Editing a nanobody against a mycobacterial DUF3310 protein

The target is a DUF3310 domain-containing protein from Mycolicibacter: MSADMVNHPPHYGSHPSGIECIEITELCSFTLGNAIKYIWRAWDKGNLDEDLDKARWYLRRTAANGCASAPPFKAQQLLITAVTSDGNGRRAGLLSLIRIGRPLAASDLITDMIGNDR

The starting binder is a nanobody: QVQLVESGGGLVQAGDSLRLSCAASGRTSNIYIMGWFRQAPGKERERVASIITVVDLADYADSVKGRFTISRDNAKRTLYLQMNTLKPEDTAVYYCAAENTSLVMYWGQGTQVTVSS

Backbone model:
Amino acid sequence: MSADMVNHPPHYGSHPSGIECIEITELCSFTLGNAIKYIWRAWDKGNLDEDLDKARWYLRRTAANGCASAPPFKAQQLLITAVTSDGNGRRAGLLSLIRIGRPLAASDLITDMIGNDR
Amino acid sequence: QVQLVESGGGLVQAGDSLRLSCAASGRTSNIYIMGWFRQAPGKERERVASIITVVDLADYADSVKGRFTISRDNAKRTLYLQMNTLKPEDTAVYYCAAENTSLVMYWGQGTQVTVSS
Repeated sequence: MSADMVNHPPHYGSHPSGIECIEITELCSFTLGNAIKYIWRAWDKGNLDEDLDKARWYLRRTAANGCASAPPFKAQQLLITAVTSDGNGRRAGLLSLIRIGRPLAASDLITDMIGNDR
Repeated sequence: QVQLVESGGGLVQAGDSLRLSCAASGRTSNIYIMGWFRQAPGKERERVASIITVVDLADYADSVKGRFTISRDNAKRTLYLQMNTLKPEDTAVYYCAAENTSLVMYWGQGTQVTVSS
């Protein structure tokens, strides 16, 4: 951890792209927006497994309620910008699957990362 | 601009394997996803497999999971689709596709795969 990180810690919910999570989630359905929110913050608070478990639930709910298509075009643009500046490969992978309309694939990837459902 | 050229299609028998190749040229540095699509006669084009290049994450259509493997060789700028245990239902024109970070899609011309009983 650099001296800059100690003196100027990143804020929760910050992303290297400068995009705020709400700019994306406000364009999405309730369940998809919540999935994105929990993925977005999962590495920031030291509660990774809990947040990814919540995201997985919302991803499965999104698939079940007929929201199988990709997010709206503007949300897709913001997501690709976020993913291409993200040094966190796992977060980038999950958000990329969401962008291309694969919420169940994202849910499965979470299971590979944190294990079976609770 | 990105150019995609598929090769490796042909006529095979059910149960056979086949490997498709897609050579990419041009401005490939901003290509974020590559993939394979297919279109059978009288059907809509469907996604077969994709790979998110920055994280090497592969994703497959349910109909091919466990039988097909997508991969790439960055040094050769080539995308591959290994197709094992081929079925007559896999008969289609297979297209290579790439999407850049501006959401622009590029398509190859397609290669025919025909699987006979």

The site is mostly helical. It offers hydrophobic side chains (Phe73, Ile80, Val83, Leu97, Ile100), small residues (Gly89, Ala92, Gly93, Ser96) and the positive charges of Arg99 and Arg102. Numbering runs sequentially along each chain and follows no antibody scheme.

All structures here are computed models, and every outcome is a prediction drawn from them, not a measurement. Each round edits the best design so far, called the reference, and is judged against it.

Round 1 changes the binder's valine 55 to asparagine and glutamate 99 to aspartate. Val55, in CDR2, rests on target Gly89, while Glu99, in CDR3, forms a salt bridge with target Arg99. Predicted affinity falls sharply, and the variant has no reliable placement on the target. Either the new polarity or the shorter acid could be responsible.

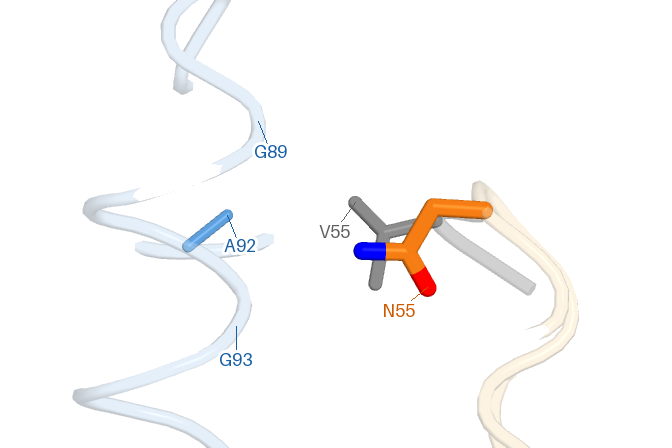
Valine 55 to asparagine, overlaid on the reference pose, with the old side chain gray, the new one orange and target Gly89, Ala92 and Gly93 blue. These views use one predicted model apiece and draw its polar contacts as dashes; the description keeps to bonds found in a majority of the models.

Round 2 changes isoleucine 52 to histidine in CDR2, where the isoleucine lies against target Ser96 and Leu97. The edit is predicted to be very harmful. No dependable complex emerges, perhaps because a polar ring fits poorly where an aliphatic chain sat.

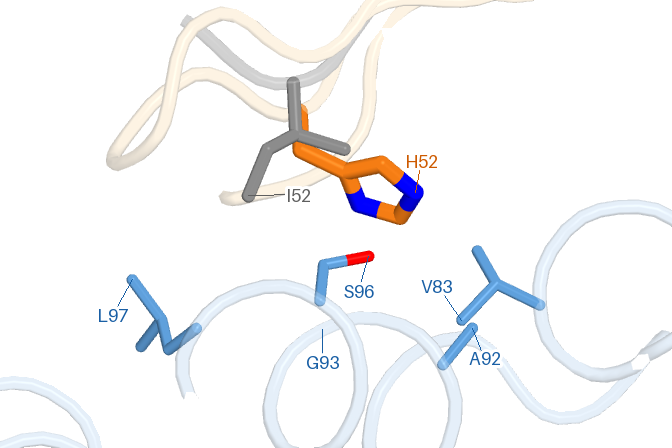
Isoleucine 52 to histidine, near target Gly93, Ser96 and Leu97.

Round 3 changes leucine 57 to phenylalanine. This CDR2 leucine touches target Gly93, Leu97 and Leu109. Predicted affinity is far lower, and the binding mode becomes uncertain. A glycine lets a partner come close to a helix, and the rigid ring may be too bulky for that approach.

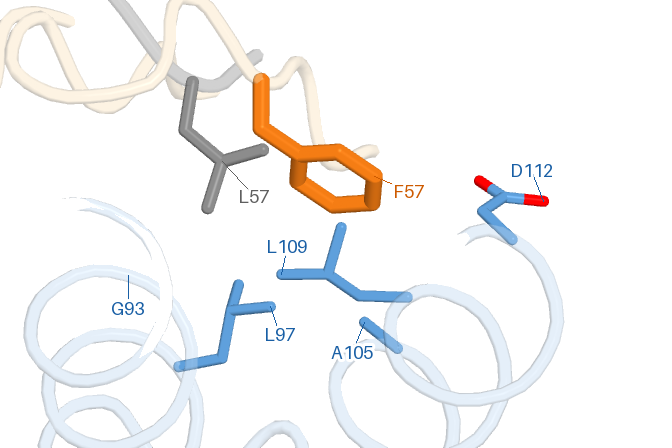
Leucine 57 to phenylalanine, near target Gly93, Leu97 and Leu109.

Round 4 changes leucine 57 to serine, at the same patch of the target. Again predicted affinity falls steeply, with no trustworthy pose. A small hydroxyl side chain probably cannot cover the hydrophobic surface that leucine buries.

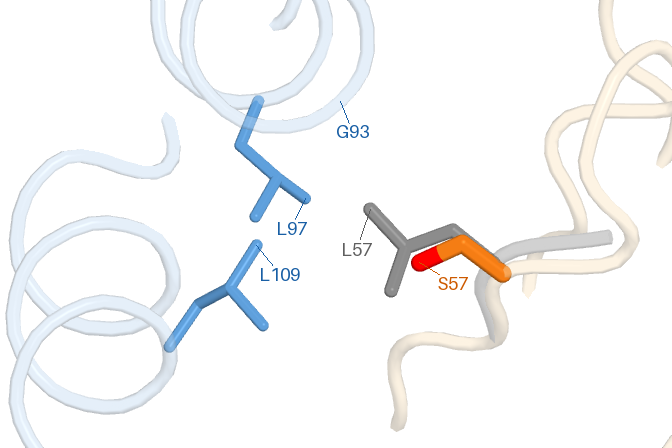
Leucine 57 to serine, overlaid on the reference pose by target Gly93, Leu97 and Leu109.

Round 5 pairs isoleucine 52 to tyrosine with valine 55 to threonine. Ile52 meets target Ser96 and Leu97, and Val55 meets target Gly89. The pair is predicted to be strongly harmful and leaves the binder's position unresolved. Both edits add a hydroxyl, and tyrosine adds bulk, but their effects cannot be separated.

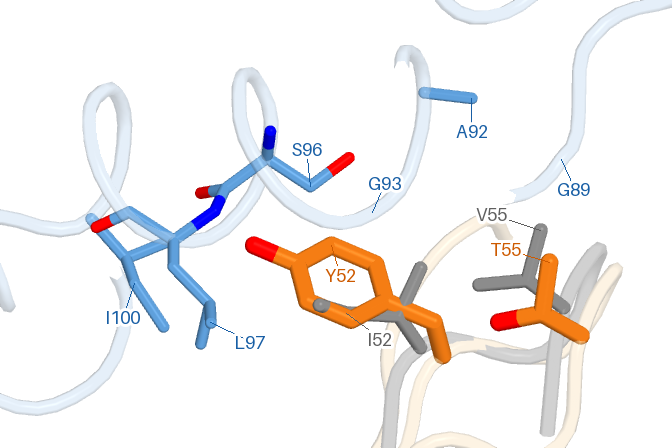
Isoleucine 52 to tyrosine and valine 55 to threonine, overlaid on the reference pose by target Gly89, Ser96 and Leu97.

Round 6 changes valine 55 to leucine and asparagine 100 to threonine. Val55 sits on target Gly89, whereas Asn100, in CDR3, has no lasting contact. Predicted affinity rises, and both edits enter the reference. Leu55 now lies against target Ala92, while Thr100 also lacks a steady partner. Leucine's longer reach is a plausible cause, though neither edit is tested alone.

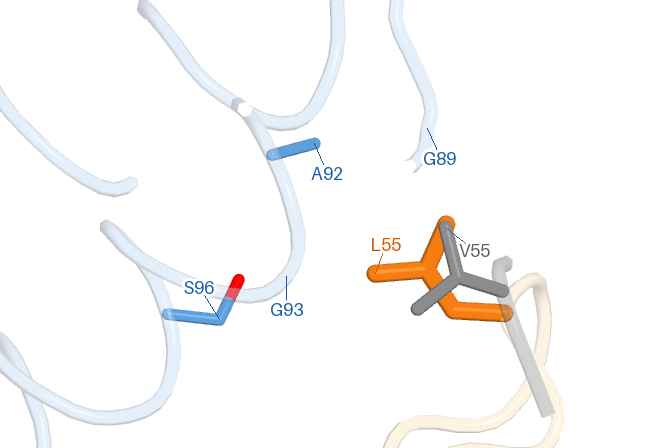
Valine 55 to leucine, near target Gly89 and Ala92.

Round 7 changes tyrosine 32 to serine and serine 50 to threonine. Tyr32, in CDR1, covers target Ile80, Val83 and Thr84 and hydrogen bonds to target Ser96. Ser50, in CDR2, only grazes target Ile100. Predicted affinity is much lower, with no settled complex. Loss of the ring is a likely cause, although Thr50 may contribute.

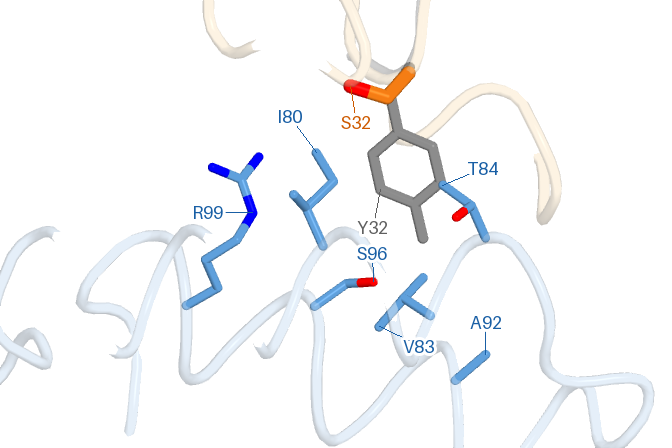
Tyrosine 32 to serine, near target Ile80, Val83, Thr84 and Ser96.

Round 8 changes threonine 101 to serine in CDR3, where the reference's threonine touches target Thr84. Predicted affinity falls a long way, and the pose is no longer reliable. Only a methyl group is removed, which suggests that it supports either the contact or the loop's shape.

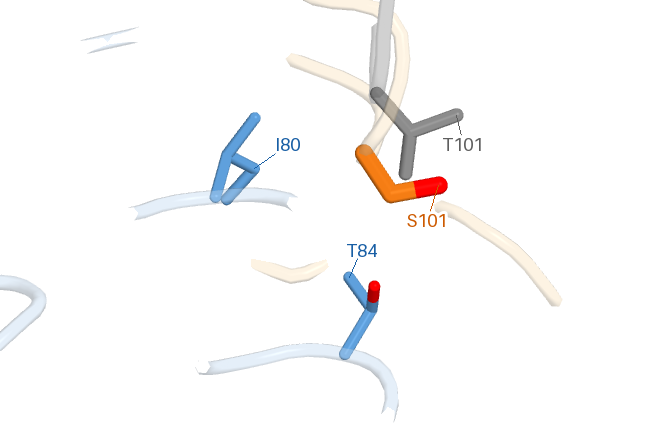
Threonine 101 to serine, near target Ile80 and Thr84.

Round 9 changes tyrosine 32 to valine, replacing the residue that spans target Ile80, Val83, Thr84 and Ser96. This is predicted to be very harmful, and the binder cannot be placed with confidence. Hydrophobicity alone seems insufficient, since valine has neither tyrosine's reach nor its hydroxyl.

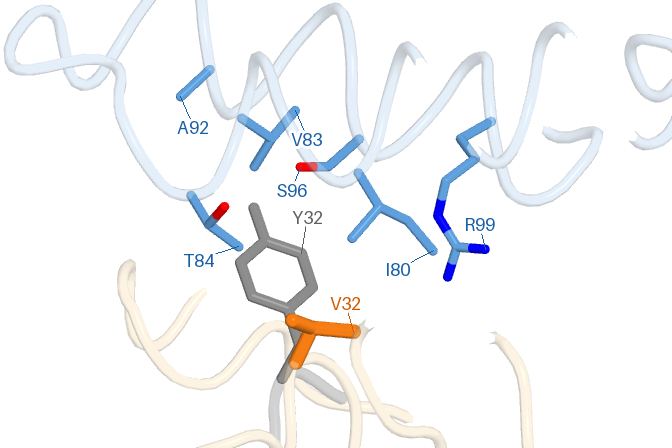
Tyrosine 32 to valine, near target Ile80, Val83, Thr84 and Ser96.

Round 10 changes isoleucine 52 to valine. In the current reference, Ile52 leans on target Ser96. Predicted affinity is far lower, with no convincing pose. Taken with the histidine result, this suggests that the position needs isoleucine's particular size and shape.

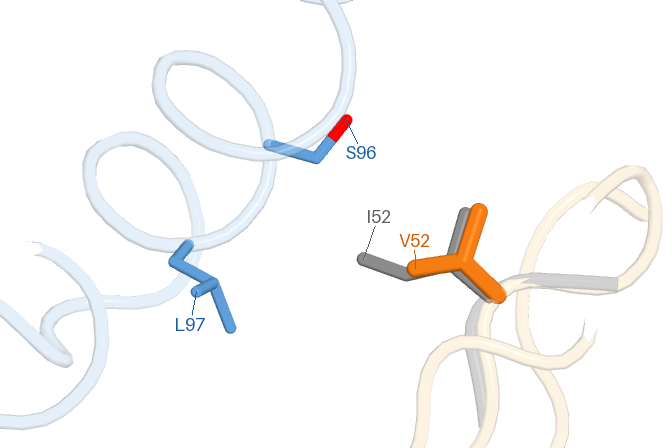
Isoleucine 52 to valine, overlaid on the reference pose by target Ser96 and Leu97.

Round 11 changes glutamate 99 to aspartate alone, at the salt bridge with target Arg99. Predicted affinity falls heavily, and the complex is uncertain. The charge is unchanged, so the shorter chain probably fails to position it. This edit could by itself account for round 1, leaving the effect of Asn55 unknown.

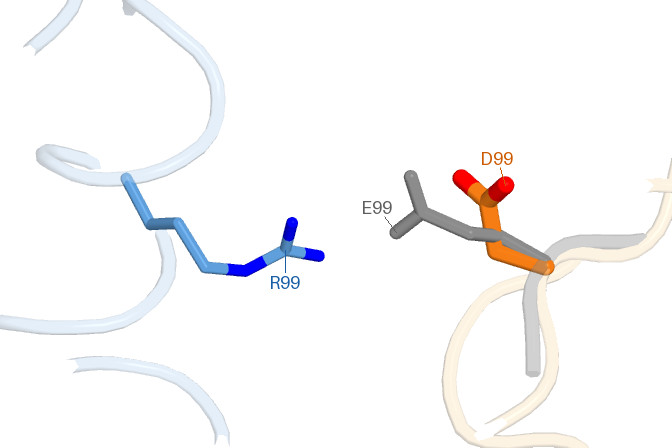
Glutamate 99 to aspartate, overlaid on the reference pose by target Arg99.

Round 12 changes serine 50 to leucine, where the serine just brushes target Ile100. The edit is predicted to be helpful and is carried forward. Leu50 packs against that isoleucine, probably burying hydrophobic surface that the small polar residue left uncovered.

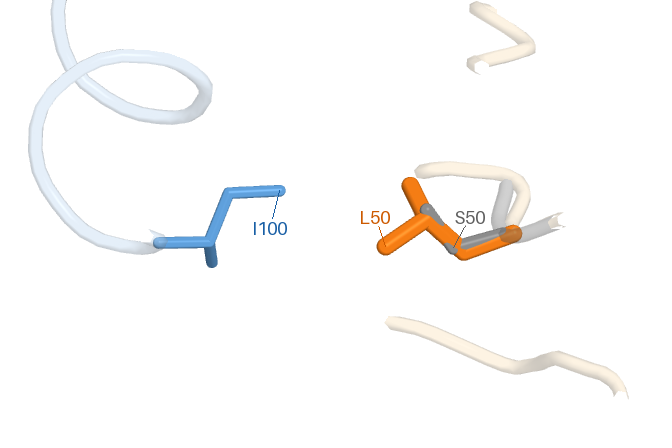
Serine 50 to leucine, beside target Ile100.

Round 13 combines leucine 55 to alanine with leucine 103 to tyrosine. Leu55 now touches target Gly89 and Ala92, and Leu103, in CDR3, sits among target Phe73, Gln76, Gln77 and Ile80. Predicted affinity is lower, so the reference stands. Ala55 only skims target Gly89 and Gly93. Tyr103 keeps target Gln77 and Ile80 and hydrogen bonds to that glutamine's backbone, but loses the other partners. Elsewhere, binder Tyr32, Ile52 and Val54 gain contact with target Arg99, Leu97 and Thr84, respectively. The packing lost at either edited position may outweigh these gains.

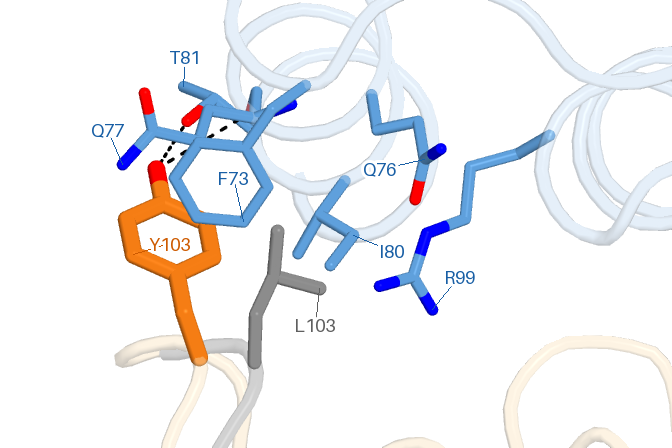
Leucine 103 to tyrosine, near target Phe73, Gln76, Gln77 and Ile80.

Round 14 changes leucine 103 to glutamine, amid the same target residues. Predicted affinity falls. Gln103 still meets target Phe73, Gln77 and Ile80 and hydrogen bonds to target Gln76, while binder Thr101 loses target Thr84. The new bond may not repay that loss and the cost of taking an amide out of water.

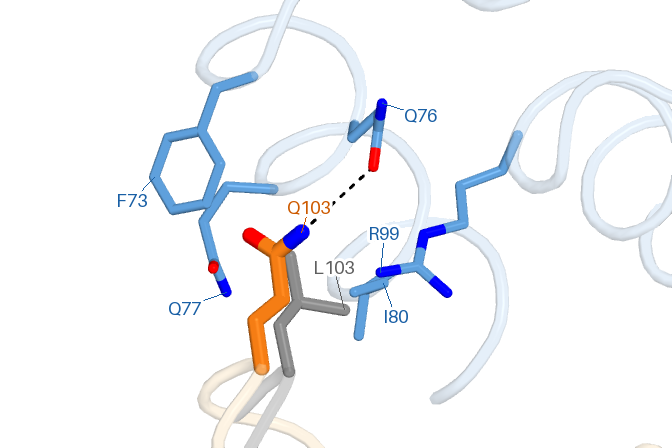
Leucine 103 to glutamine, near target Phe73, Gln76, Gln77 and Ile80.

Round 15 changes leucine 57 to isoleucine, where the leucine currently contacts target Gly93 and Leu97. The edit is predicted to be harmless but brings no clear gain, so it is not kept. Ile57 preserves those contacts. Binder Ile52 gains target Leu97 and binder Val54 gains target Gly89 and Ala92, while binder Leu55 and Leu103 lose target Ala92 and Gln76, respectively. These shifts may roughly cancel.

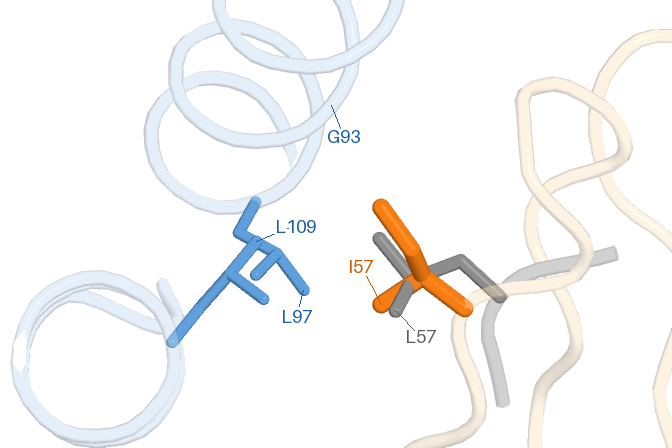
Leucine 57 to isoleucine, near target Gly93, Leu97 and Leu109.

Round 16 changes isoleucine 33 to leucine in CDR1, where the isoleucine makes only glancing contact with target Arg99 and Ile100. Predicted affinity is higher, and this variant becomes the reference. Leu33 touches the same residues just as lightly, so the contacts do not explain the gain.

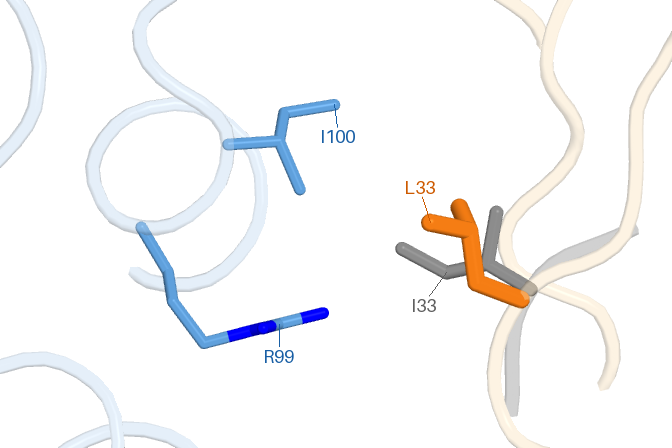
Isoleucine 33 to leucine, near target Arg99 and Ile100.

Round 17 changes leucine 57 to valine, at the contact with target Gly93 and Leu97. Predicted affinity falls sharply. Val57 keeps the target's leucine but no longer reaches its glycine. Because the similarly branched isoleucine is tolerated, the likely problem is length.

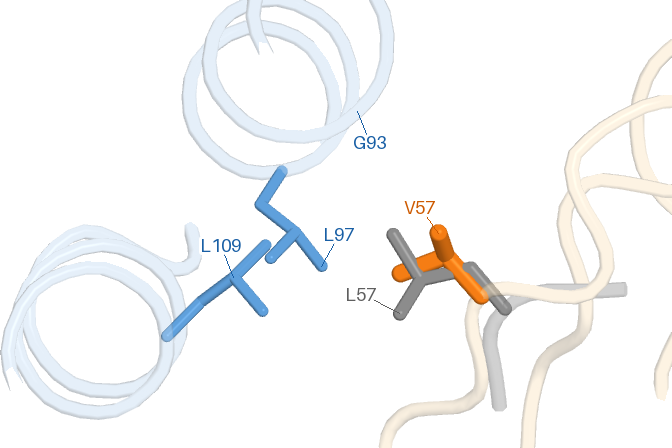
Leucine 57 to valine, near target Gly93, Leu97 and Leu109.

Round 18 changes aspartate 59 to threonine in CDR2. The aspartate lies against target Arg102 and forms a salt bridge with it. The edit is predicted to be very harmful, and no reliable pose remains. Removing the acid probably costs the bridge and may leave the nearby binder Arg47 repelling the target's arginine unopposed.

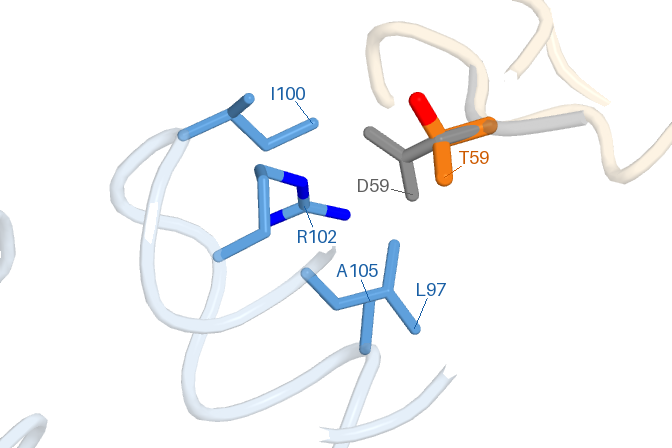
Aspartate 59 to threonine, overlaid on the reference pose by target Leu97, Ile100 and Arg102.

The best design carries isoleucine 33 to leucine, serine 50 to leucine, valine 55 to leucine and asparagine 100 to threonine. Its predicted affinity is far higher than that of the start, and its interface is modelled with confidence.

Its sequence is: QVQLVESGGGLVQAGDSLRLSCAASGRTSNIYLMGWFRQAPGKERERVALIITVLDLADYADSVKGRFTISRDNAKRTLYLQMNTLKPEDTAVYYCAAETTSLVMYWGQGTQVTVSS

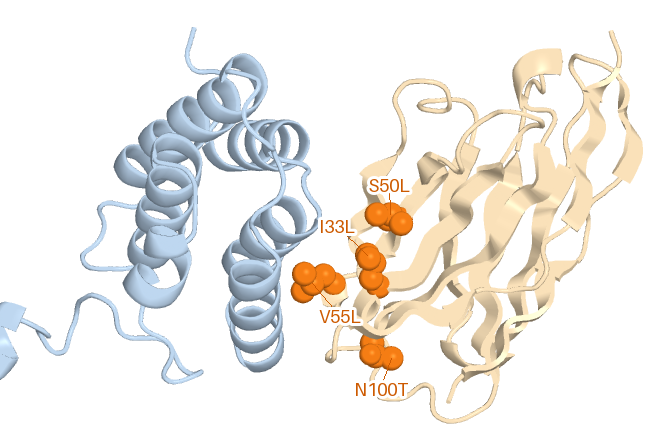
The final complex, with the target pale blue, the binder pale orange and the side chains that differ from the start as orange spheres.

Against this target, the predictions favor closely fitted hydrophobic contacts together with acids facing the arginines. On the binder, that means Tyr32 across target Ile80, Val83 and Thr84 with its hydrogen bond to Ser96, Ile52 against target Ser96, and Thr101 against target Thr84. Position 57 prefers leucine or isoleucine over target Gly93 and Leu97, and position 103 prefers leucine near target Phe73 and Ile80. Binder Glu99, at its full length, pairs with target Arg99, and binder Asp59 with target Arg102.

Around this core, the predictions favor leucine at binder positions 33 and 50, and Leu55 together with Thr100. They argue against shortening the core side chains, even by one carbon, putting rings at 52 or 57, removing the acid at 59, or trading hydrophobic packing for a polar group, even one that gains a hydrogen bond.